Side-chain preferences of a nanobody against a beta-hydroxyacyl-ACP dehydratase

The site on this beta-hydroxyacyl-ACP dehydratase from Companilactobacillus posed a problem of mixed chemistry. Its strands exposed hydrophobic side chains among acidic and basic ones, so a binder had to cover a nonpolar surface while accommodating both signs of charge. All structures and binding effects described here were computed predictions, not experimental observations.

Target sequence: MTTKPENLIPQRYPFEFIDKFVRVEAGVEASAIKLISINEWFFSQDNPNNLIVPRPFVIEMMAQTGVGAILSLHEGENLNVFFGGIRNAMFFKDIVPGDVLNITVKMKKIKGKVGLGSGIVLRNEVVICKADLIFIIEG

Starting nanobody: DVQLVESGGGLVQPGGSLRLSCAASESASNVLYEAWYRQGPGEQRELVAVILDDGRTGYADSVKGRFTISRDNAKNMVYLLMSNLRPEDTAVYYCNREGNDPWGQGTQVTVSS

Here is the predicted structure of the unmutated complex.
Amino acid sequence: MTTKPENLIPQRYPFEFIDKFVRVEAGVEASAIKLISINEWFFSQDNPNNLIVPRPFVIEMMAQTGVGAILSLHEGENLNVFFGGIRNAMFFKDIVPGDVLNITVKMKKIKGKVGLGSGIVLRNEVVICKADLIFIIEG
Amino acid sequence: DVQLVESGGGLVQPGGSLRLSCAASESASNVLYEAWYRQGPGEQRELVAVILDDGRTGYADSVKGRFTISRDNAKNMVYLLMSNLRPEDTAVYYCNREGNDPWGQGTQVTVSS
């Protein structure tokens, strides 16, 4: 992503939870990187000794990675992709400032307007989080 | 549904090594990652290692540097090479795909002097 997202992509495509895509196989799989800065907007402002990335935002990092994979297949179309939910989420490690997250999402199946994906987050070779992801595809 | 069969467990002394195997009845063609989990007595099942479809690997902190996950796609096999085993590695080990059903019966690893 080489330009400001809010100037190029309507509100329904905010990539504010990932820094860049590393690999995209259109409609199939995407990988992205997020560097966790101490200045991230989603950190609590009251206690610097307790700066842990809230779990919902890790899910958003995976969701946005999956949206990227879906949208890359339909480049130039009026396609709306919404994050519809998660299943079977597990969090294995807390995430703190200084961490570099590798996020990967693979699309498994599309039935009608519903996309199902599998997601995993690594920090180096440490497993952070996994979830099954549900996407709503309209257009 | 895929069937997963773990093997290779046993009794080993601290510092020893074991190699676990996981035989799957179907290929992992649409699977993002395959994994090893373990469950000690009275404990919750915990993730040990993953291998992604592109070959990248990930480990729990407690085993990083001692365990190695690998895969042979032609044989539908996933392996866990465990080195420098410690008593706290004692558990039933399970292989699994993406952390979802189904689960196999597991293979017992016991590390004791």

Residues were numbered sequentially along each chain, without an antibody scheme. Every substitution was made in the binder, and each variant was compared with the reference, the best design up to that point.

1. Arginine 56 to leucine, in CDR2, was paired with glycine 99 to aspartate, in CDR3. Arg56 had hydrogen-bonded to target Thr104 near the like-charged Arg23, while Gly99 grazed target Lys130. The target was predicted to find this variant a much looser partner. No reliable pose emerged, although leucine could not have kept the side-chain hydrogen bond.

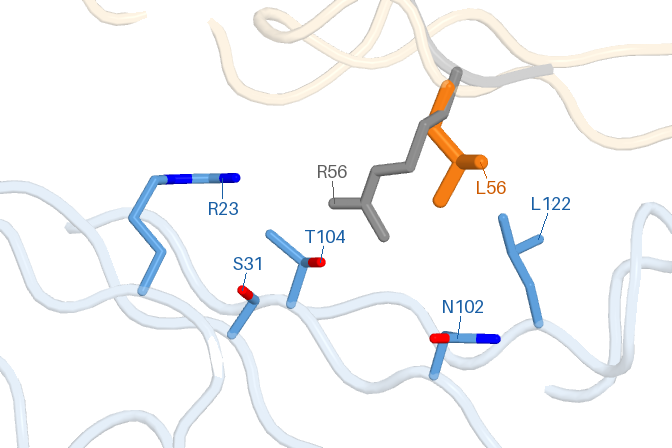
Arginine 56 to leucine near target Arg23 and Thr104, with the old side chain gray, the new one orange and target residues blue. Each close-up shows one of several predicted models, with close polar atoms joined by dashes; only those that persist from model to model count as bonds in the text.

2. Arginine 56 to isoleucine accompanied asparagine 100 to glycine. Besides the Arg56 bond to target Thr104, these positions had supplied hydrogen bonds from Asn100 to target Asn88 and Asp132. Together, the substitutions greatly impaired predicted binding. The complex could not be modelled confidently, perhaps because two polar anchors had gone at once.

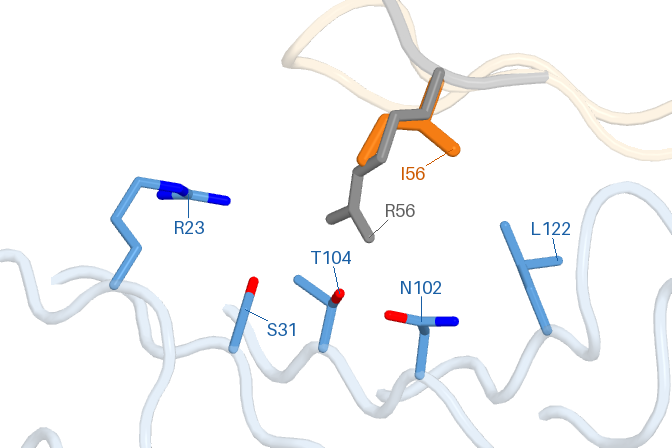
Arginine 56 to isoleucine, overlaid on the reference pose, near target Arg23 and Thr104.

3. Asparagine 30 to tyrosine, in CDR1, was combined with leucine 52 to threonine, in CDR2. Asn30 had brushed target Lys106 and Lys108, and Leu52 had packed against target Ile120 and Leu122. Against the reference, the variant was predicted to bind far more weakly. Its placement was uncertain, but small, polar threonine may have covered the hydrophobic patch poorly.

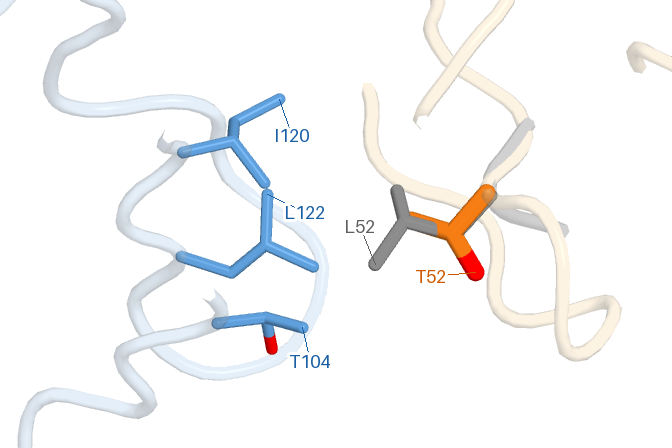
Leucine 52 to threonine, overlaid on the reference pose, beside target Ile120 and Leu122.

4. Aspartate 53 to serine was made with arginine 56 to lysine. Asp53 had formed a salt bridge with target Lys106 close to the acidic Glu29, and Arg56 had bonded to target Thr104 near Arg23. Predicted affinity turned out higher, and this variant became the reference. Ser53 hydrogen-bonded to Glu29, while Lys56 only skimmed target Leu122. Relief of two like-charge approaches may have outweighed the lost bonds.

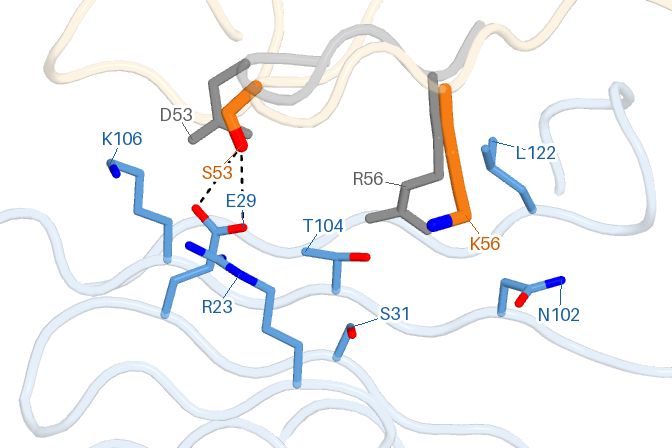
Aspartate 53 to serine and arginine 56 to lysine, with target Arg23, Glu29, Thr104 and Lys106.

5. Asparagine 30 to aspartate came with serine 53 to aspartate. Asn30 had lightly touched target Lys106, and Ser53 had bonded to target Glu29. As a result, much predicted affinity was lost. Asp53 regained the Lys106 bridge and the repulsion from Glu29, while Asp30 gained no salt bridge. Binder Tyr59 lost its backbone bond to target Val127, suggesting a disturbed pose.

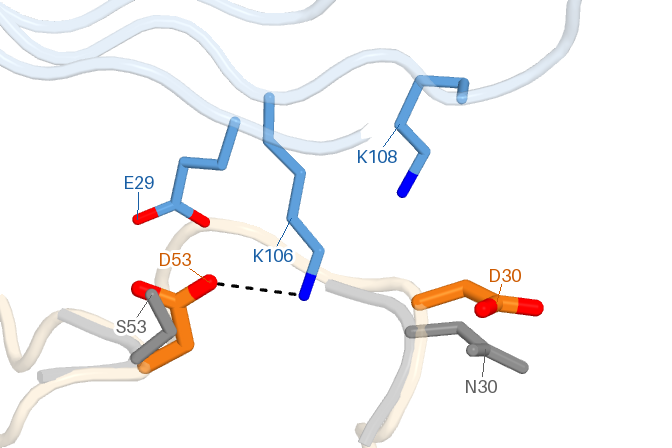
Asparagine 30 to aspartate and serine 53 to aspartate, near target Glu29, Lys106 and Lys108.

6. Tyrosine 33 to phenylalanine was joined by lysine 56 to valine. Tyr33 had rested on target Ile120, with Lys56 at the edge of target Leu122. The modelled target found this a far looser partner. No dependable pose was obtained. As with leucine and isoleucine, an aliphatic residue at 56 may have been unsuitable, though the missing hydroxyl could also have mattered.

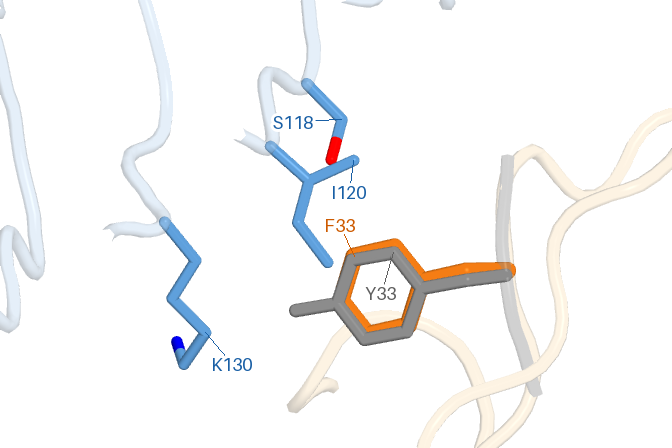
Tyrosine 33 to phenylalanine, overlaid on the reference pose, near target Ile120 and Lys130.

7. Threonine 57 to arginine and tyrosine 59 to phenylalanine both lay in CDR2. Thr57 had hydrogen-bonded to target Glu125, and the Tyr59 backbone had paired with those of target Glu125 and Val127. When introduced, the pair improved predicted binding and was carried forward. Arg57 formed a salt bridge with Glu125, and Phe59 packed against that residue while retaining the backbone bonds. Either addition could have helped.

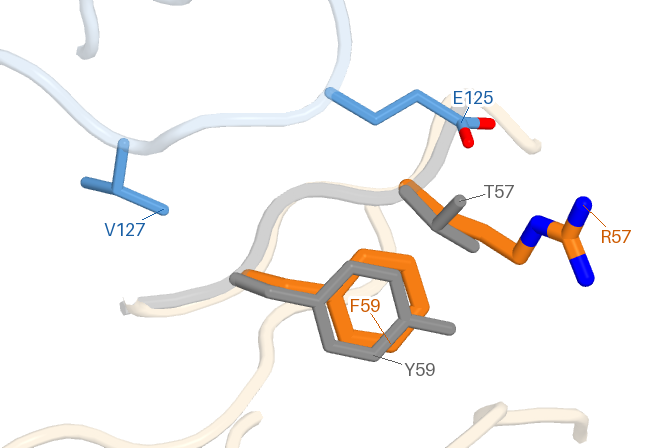
Threonine 57 to arginine and tyrosine 59 to phenylalanine, beside target Glu125 and Val127.

8. Leucine 32 to methionine was tested with valine 50 to isoleucine. Leu32 had lain across target Thr104, Lys106, Ser118, Gly119 and Ile120, and Val50 against target Ile120 and Val127. The variant was predicted to bind more weakly than the reference. Both replacements kept these partners, but binder Leu52 lost target Leu122 and binder Glu98 its bond to target Ser118, possibly because the altered shapes displaced neighbours.

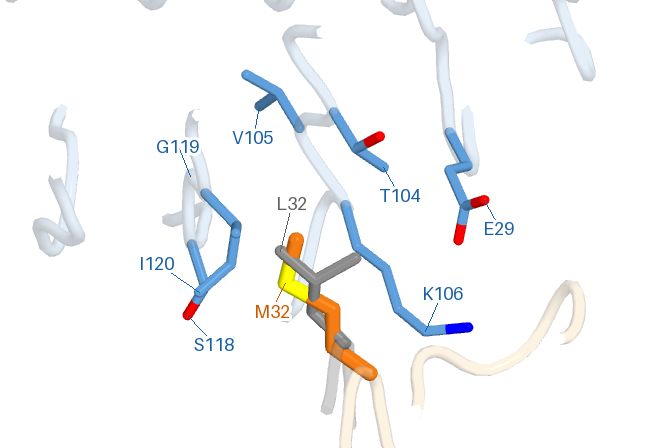
Leucine 32 to methionine, facing target Thr104, Lys106 and Ile120.

9. Leucine 32 to phenylalanine was combined with serine 53 to aspartate. Leu32 had covered the target patch around Gly119, and Ser53 had bonded to target Glu29. Computed affinity proved higher, giving a new reference. Phe32 covered the same patch and Asp53 bridged to target Lys106. Binder Lys56 gained a bond to target Ser31, although binder Val50 lost its packing. The flat ring plausibly suited the surface over glycine. Since Asp53 had also appeared in variant 5, its value probably depended on context.

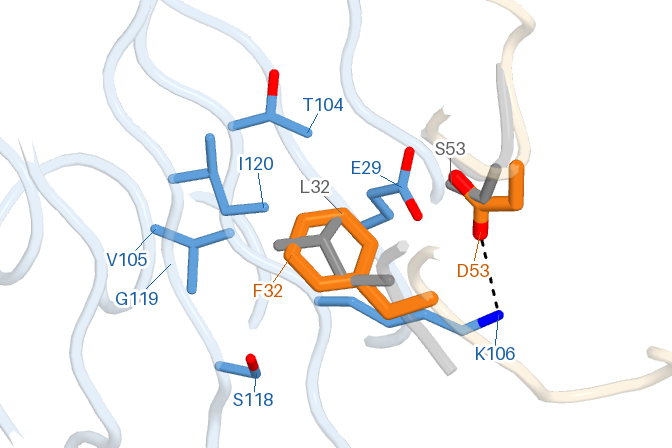
Leucine 32 to phenylalanine and serine 53 to aspartate, with target Glu29, Lys106, Gly119 and Ile120.

10. Phenylalanine 32 to tryptophan accompanied aspartate 54 to glutamine. Phe32 had occupied the target's Gly119 patch, and Asp54 had formed a salt bridge with target Arg23. In consequence, predicted affinity fell sharply. Trp32 kept the same partners, but Gln54 scarcely reached Arg23, and binder Lys56 lost its bonds to target Ser31 and Thr104. Lost charge pairing or excess bulk could have been responsible.

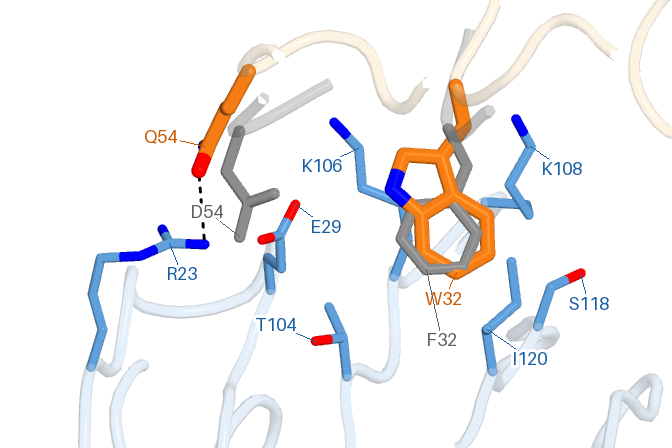
Phenylalanine 32 to tryptophan and aspartate 54 to glutamine, near target Arg23, Lys106 and Ile120.

11. Phenylalanine 32 to leucine and phenylalanine 59 to tyrosine restored two starting residues. The rings had packed on the target's Gly119 patch and Glu125, respectively. The target was expected to find this variant a looser partner. Both positions retained their contacts and binder Val50 recovered its packing, but binder Lys56 lost its hydrogen bonds. At least one phenylalanine therefore seemed to contribute, perhaps by positioning CDR2.

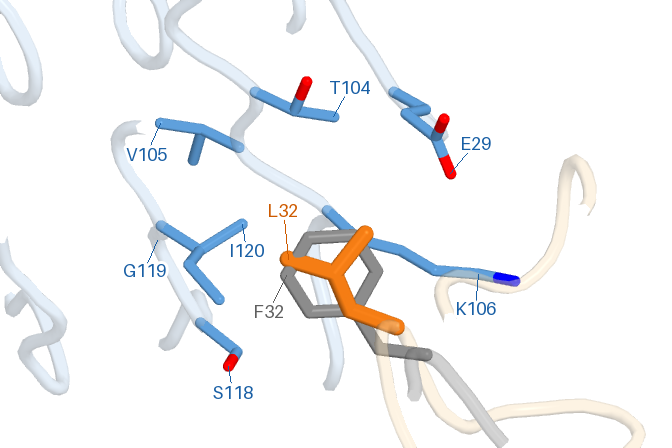
Phenylalanine 32 to leucine, facing target Thr104, Lys106 and Ile120.

12. Tyrosine 33 to phenylalanine was paired with phenylalanine 59 to leucine. Tyr33 had contacted target Ile120, and Phe59 had lain along target Glu125 and Val127. The substitutions severely impaired predicted binding. No trustworthy pose resulted, leaving the cause open, although the hydroxyl at 33 had also been absent from variant 6.

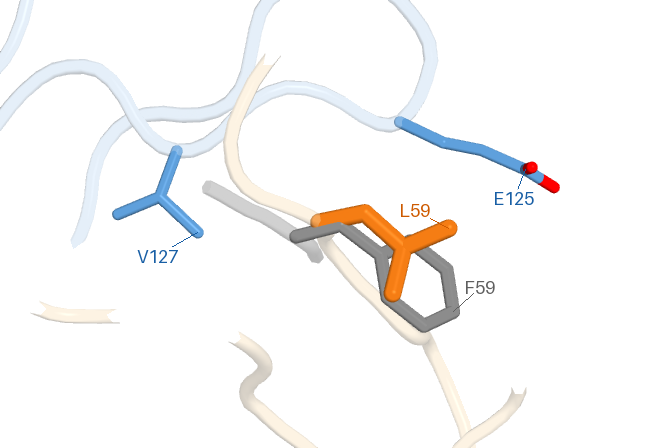
Phenylalanine 59 to leucine, beside target Glu125 and Val127.

13. Glycine 58 to arginine was made with glutamate 98 to alanine. Gly58 had sat just within reach of target Leu122, Glu125 and Val127, while Glu98 in CDR3 had bridged to target Lys108. Relative to the reference, modelled binding was far weaker. The binder could not be placed with confidence. Alanine could form no salt bridge, and arginine may have crowded the backbone pairing nearby.

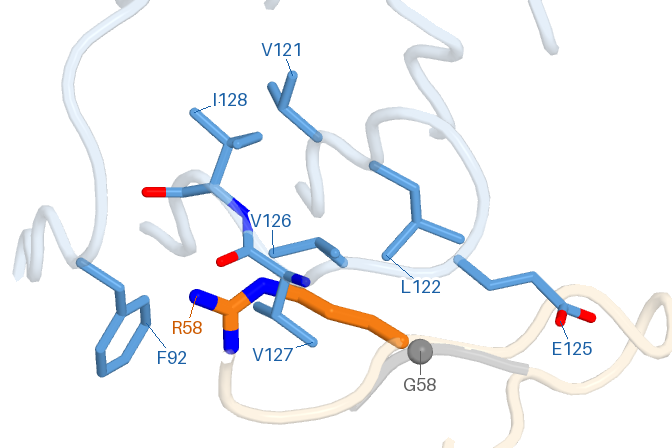
Glycine 58 to arginine, overlaid on the reference pose, near target Leu122, Glu125 and Val127.

14. Aspartate 53 to glutamate and aspartate 54 to glutamate lengthened the acids that had paired with target Lys106 and Arg23, respectively. Predicted affinity came out lower. Both salt bridges survived, but packing on Arg23 and the hydrogen bonds of binder Lys56 disappeared. Side-chain length thus appeared to matter as well as charge.

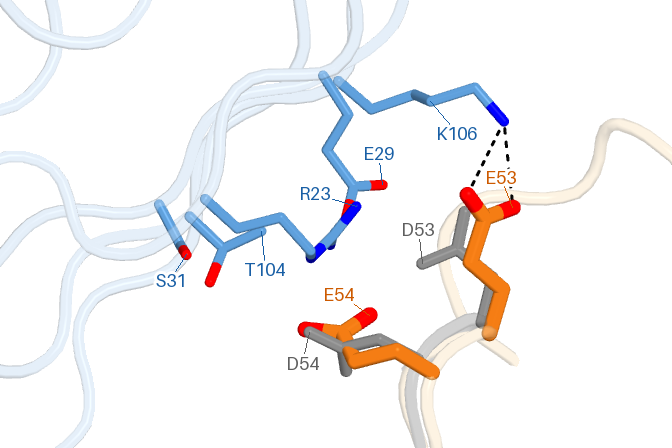
Aspartates 53 and 54 to glutamate, near target Arg23, Glu29 and Lys106.

15. Phenylalanine 32 to tryptophan was combined with phenylalanine 59 to isoleucine. Phe32 had covered the target's Gly119 patch, and Phe59 had packed on target Glu125. The outcome was a large loss of predicted affinity. No convincing pose was found. Together with variants 10 and 12, this suggested that tryptophan was too large at 32, that 59 needed a ring, or both.

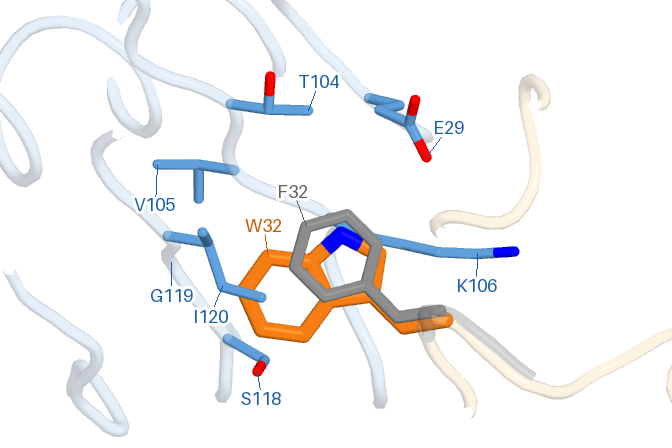
Phenylalanine 32 to tryptophan, overlaid on the reference pose, near target Lys106, Gly119 and Ile120.

16. Aspartate 53 to asparagine accompanied arginine 57 to leucine. Asp53 had bridged to target Lys106, whereas Arg57 by then only grazed target Leu122 and Glu125. The target was predicted to find this a looser partner. Asn53 exchanged the bridge for a hydrogen bond to target Glu29, Leu57 remained peripheral, and binder Lys56 lost its hydrogen bonds. Either missing charge may have contributed.

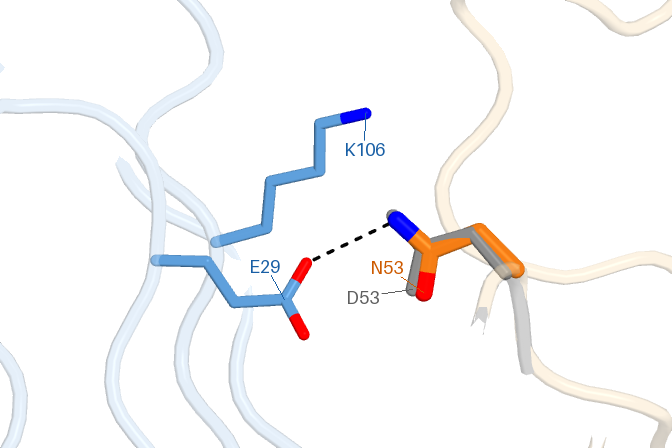
Aspartate 53 to asparagine, near target Glu29 and Lys106.

Variant 9 was the best design overall, with a confidently modelled interface and much stronger predicted binding than the start. It differed from the starting binder by Phe32, Lys56, Arg57 and Phe59.

Final nanobody: DVQLVESGGGLVQPGGSLRLSCAASESASNVFYEAWYRQGPGEQRELVAVILDDGKRGFADSVKGRFTISRDNAKNMVYLLMSNLRPEDTAVYYCNREGNDPWGQGTQVTVSS

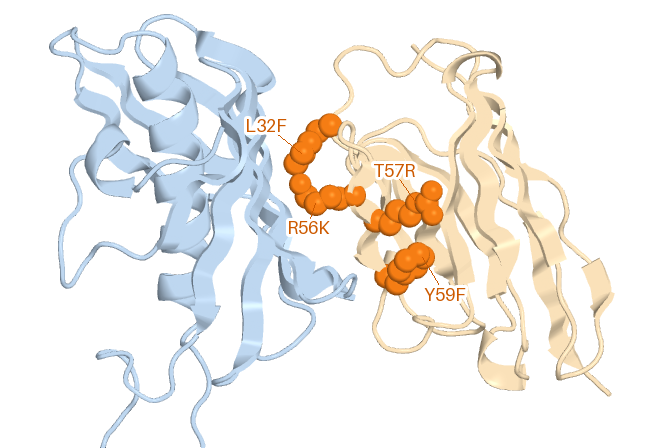
The final complex, with the target pale blue, the binder pale orange and side chains differing from the start as orange spheres.

Because substitutions were always paired, individual preferences remained inferences. The predictions favored a hydrophobic centre, with binder Phe32 over target Gly119, Tyr33 on Ile120, Leu52 on Thor104's strand and framework Leu47 against Phe92 and Val127. They also favored an aromatic residue at binder position 59, its backbone paired with target Glu125 and Val127, and arginine at 57 nearby. Around this centre, the target's basic residues were met by binder acids: Arg23 by Asp54, Lys106 by Asp53, Lys93 by Asp61 and Lys108 by Glu98. Serine was also tolerated at 53, and lysine at 56 offered hydrogen bonds to target Ser31 and Thr104. The predictions counselled against tryptophan at 32, removing the hydroxyl at 33, aliphatic residues at 56 or 59, bulk at 58, lengthening both CDR2 aspartates, and neutralizing 54 or 98.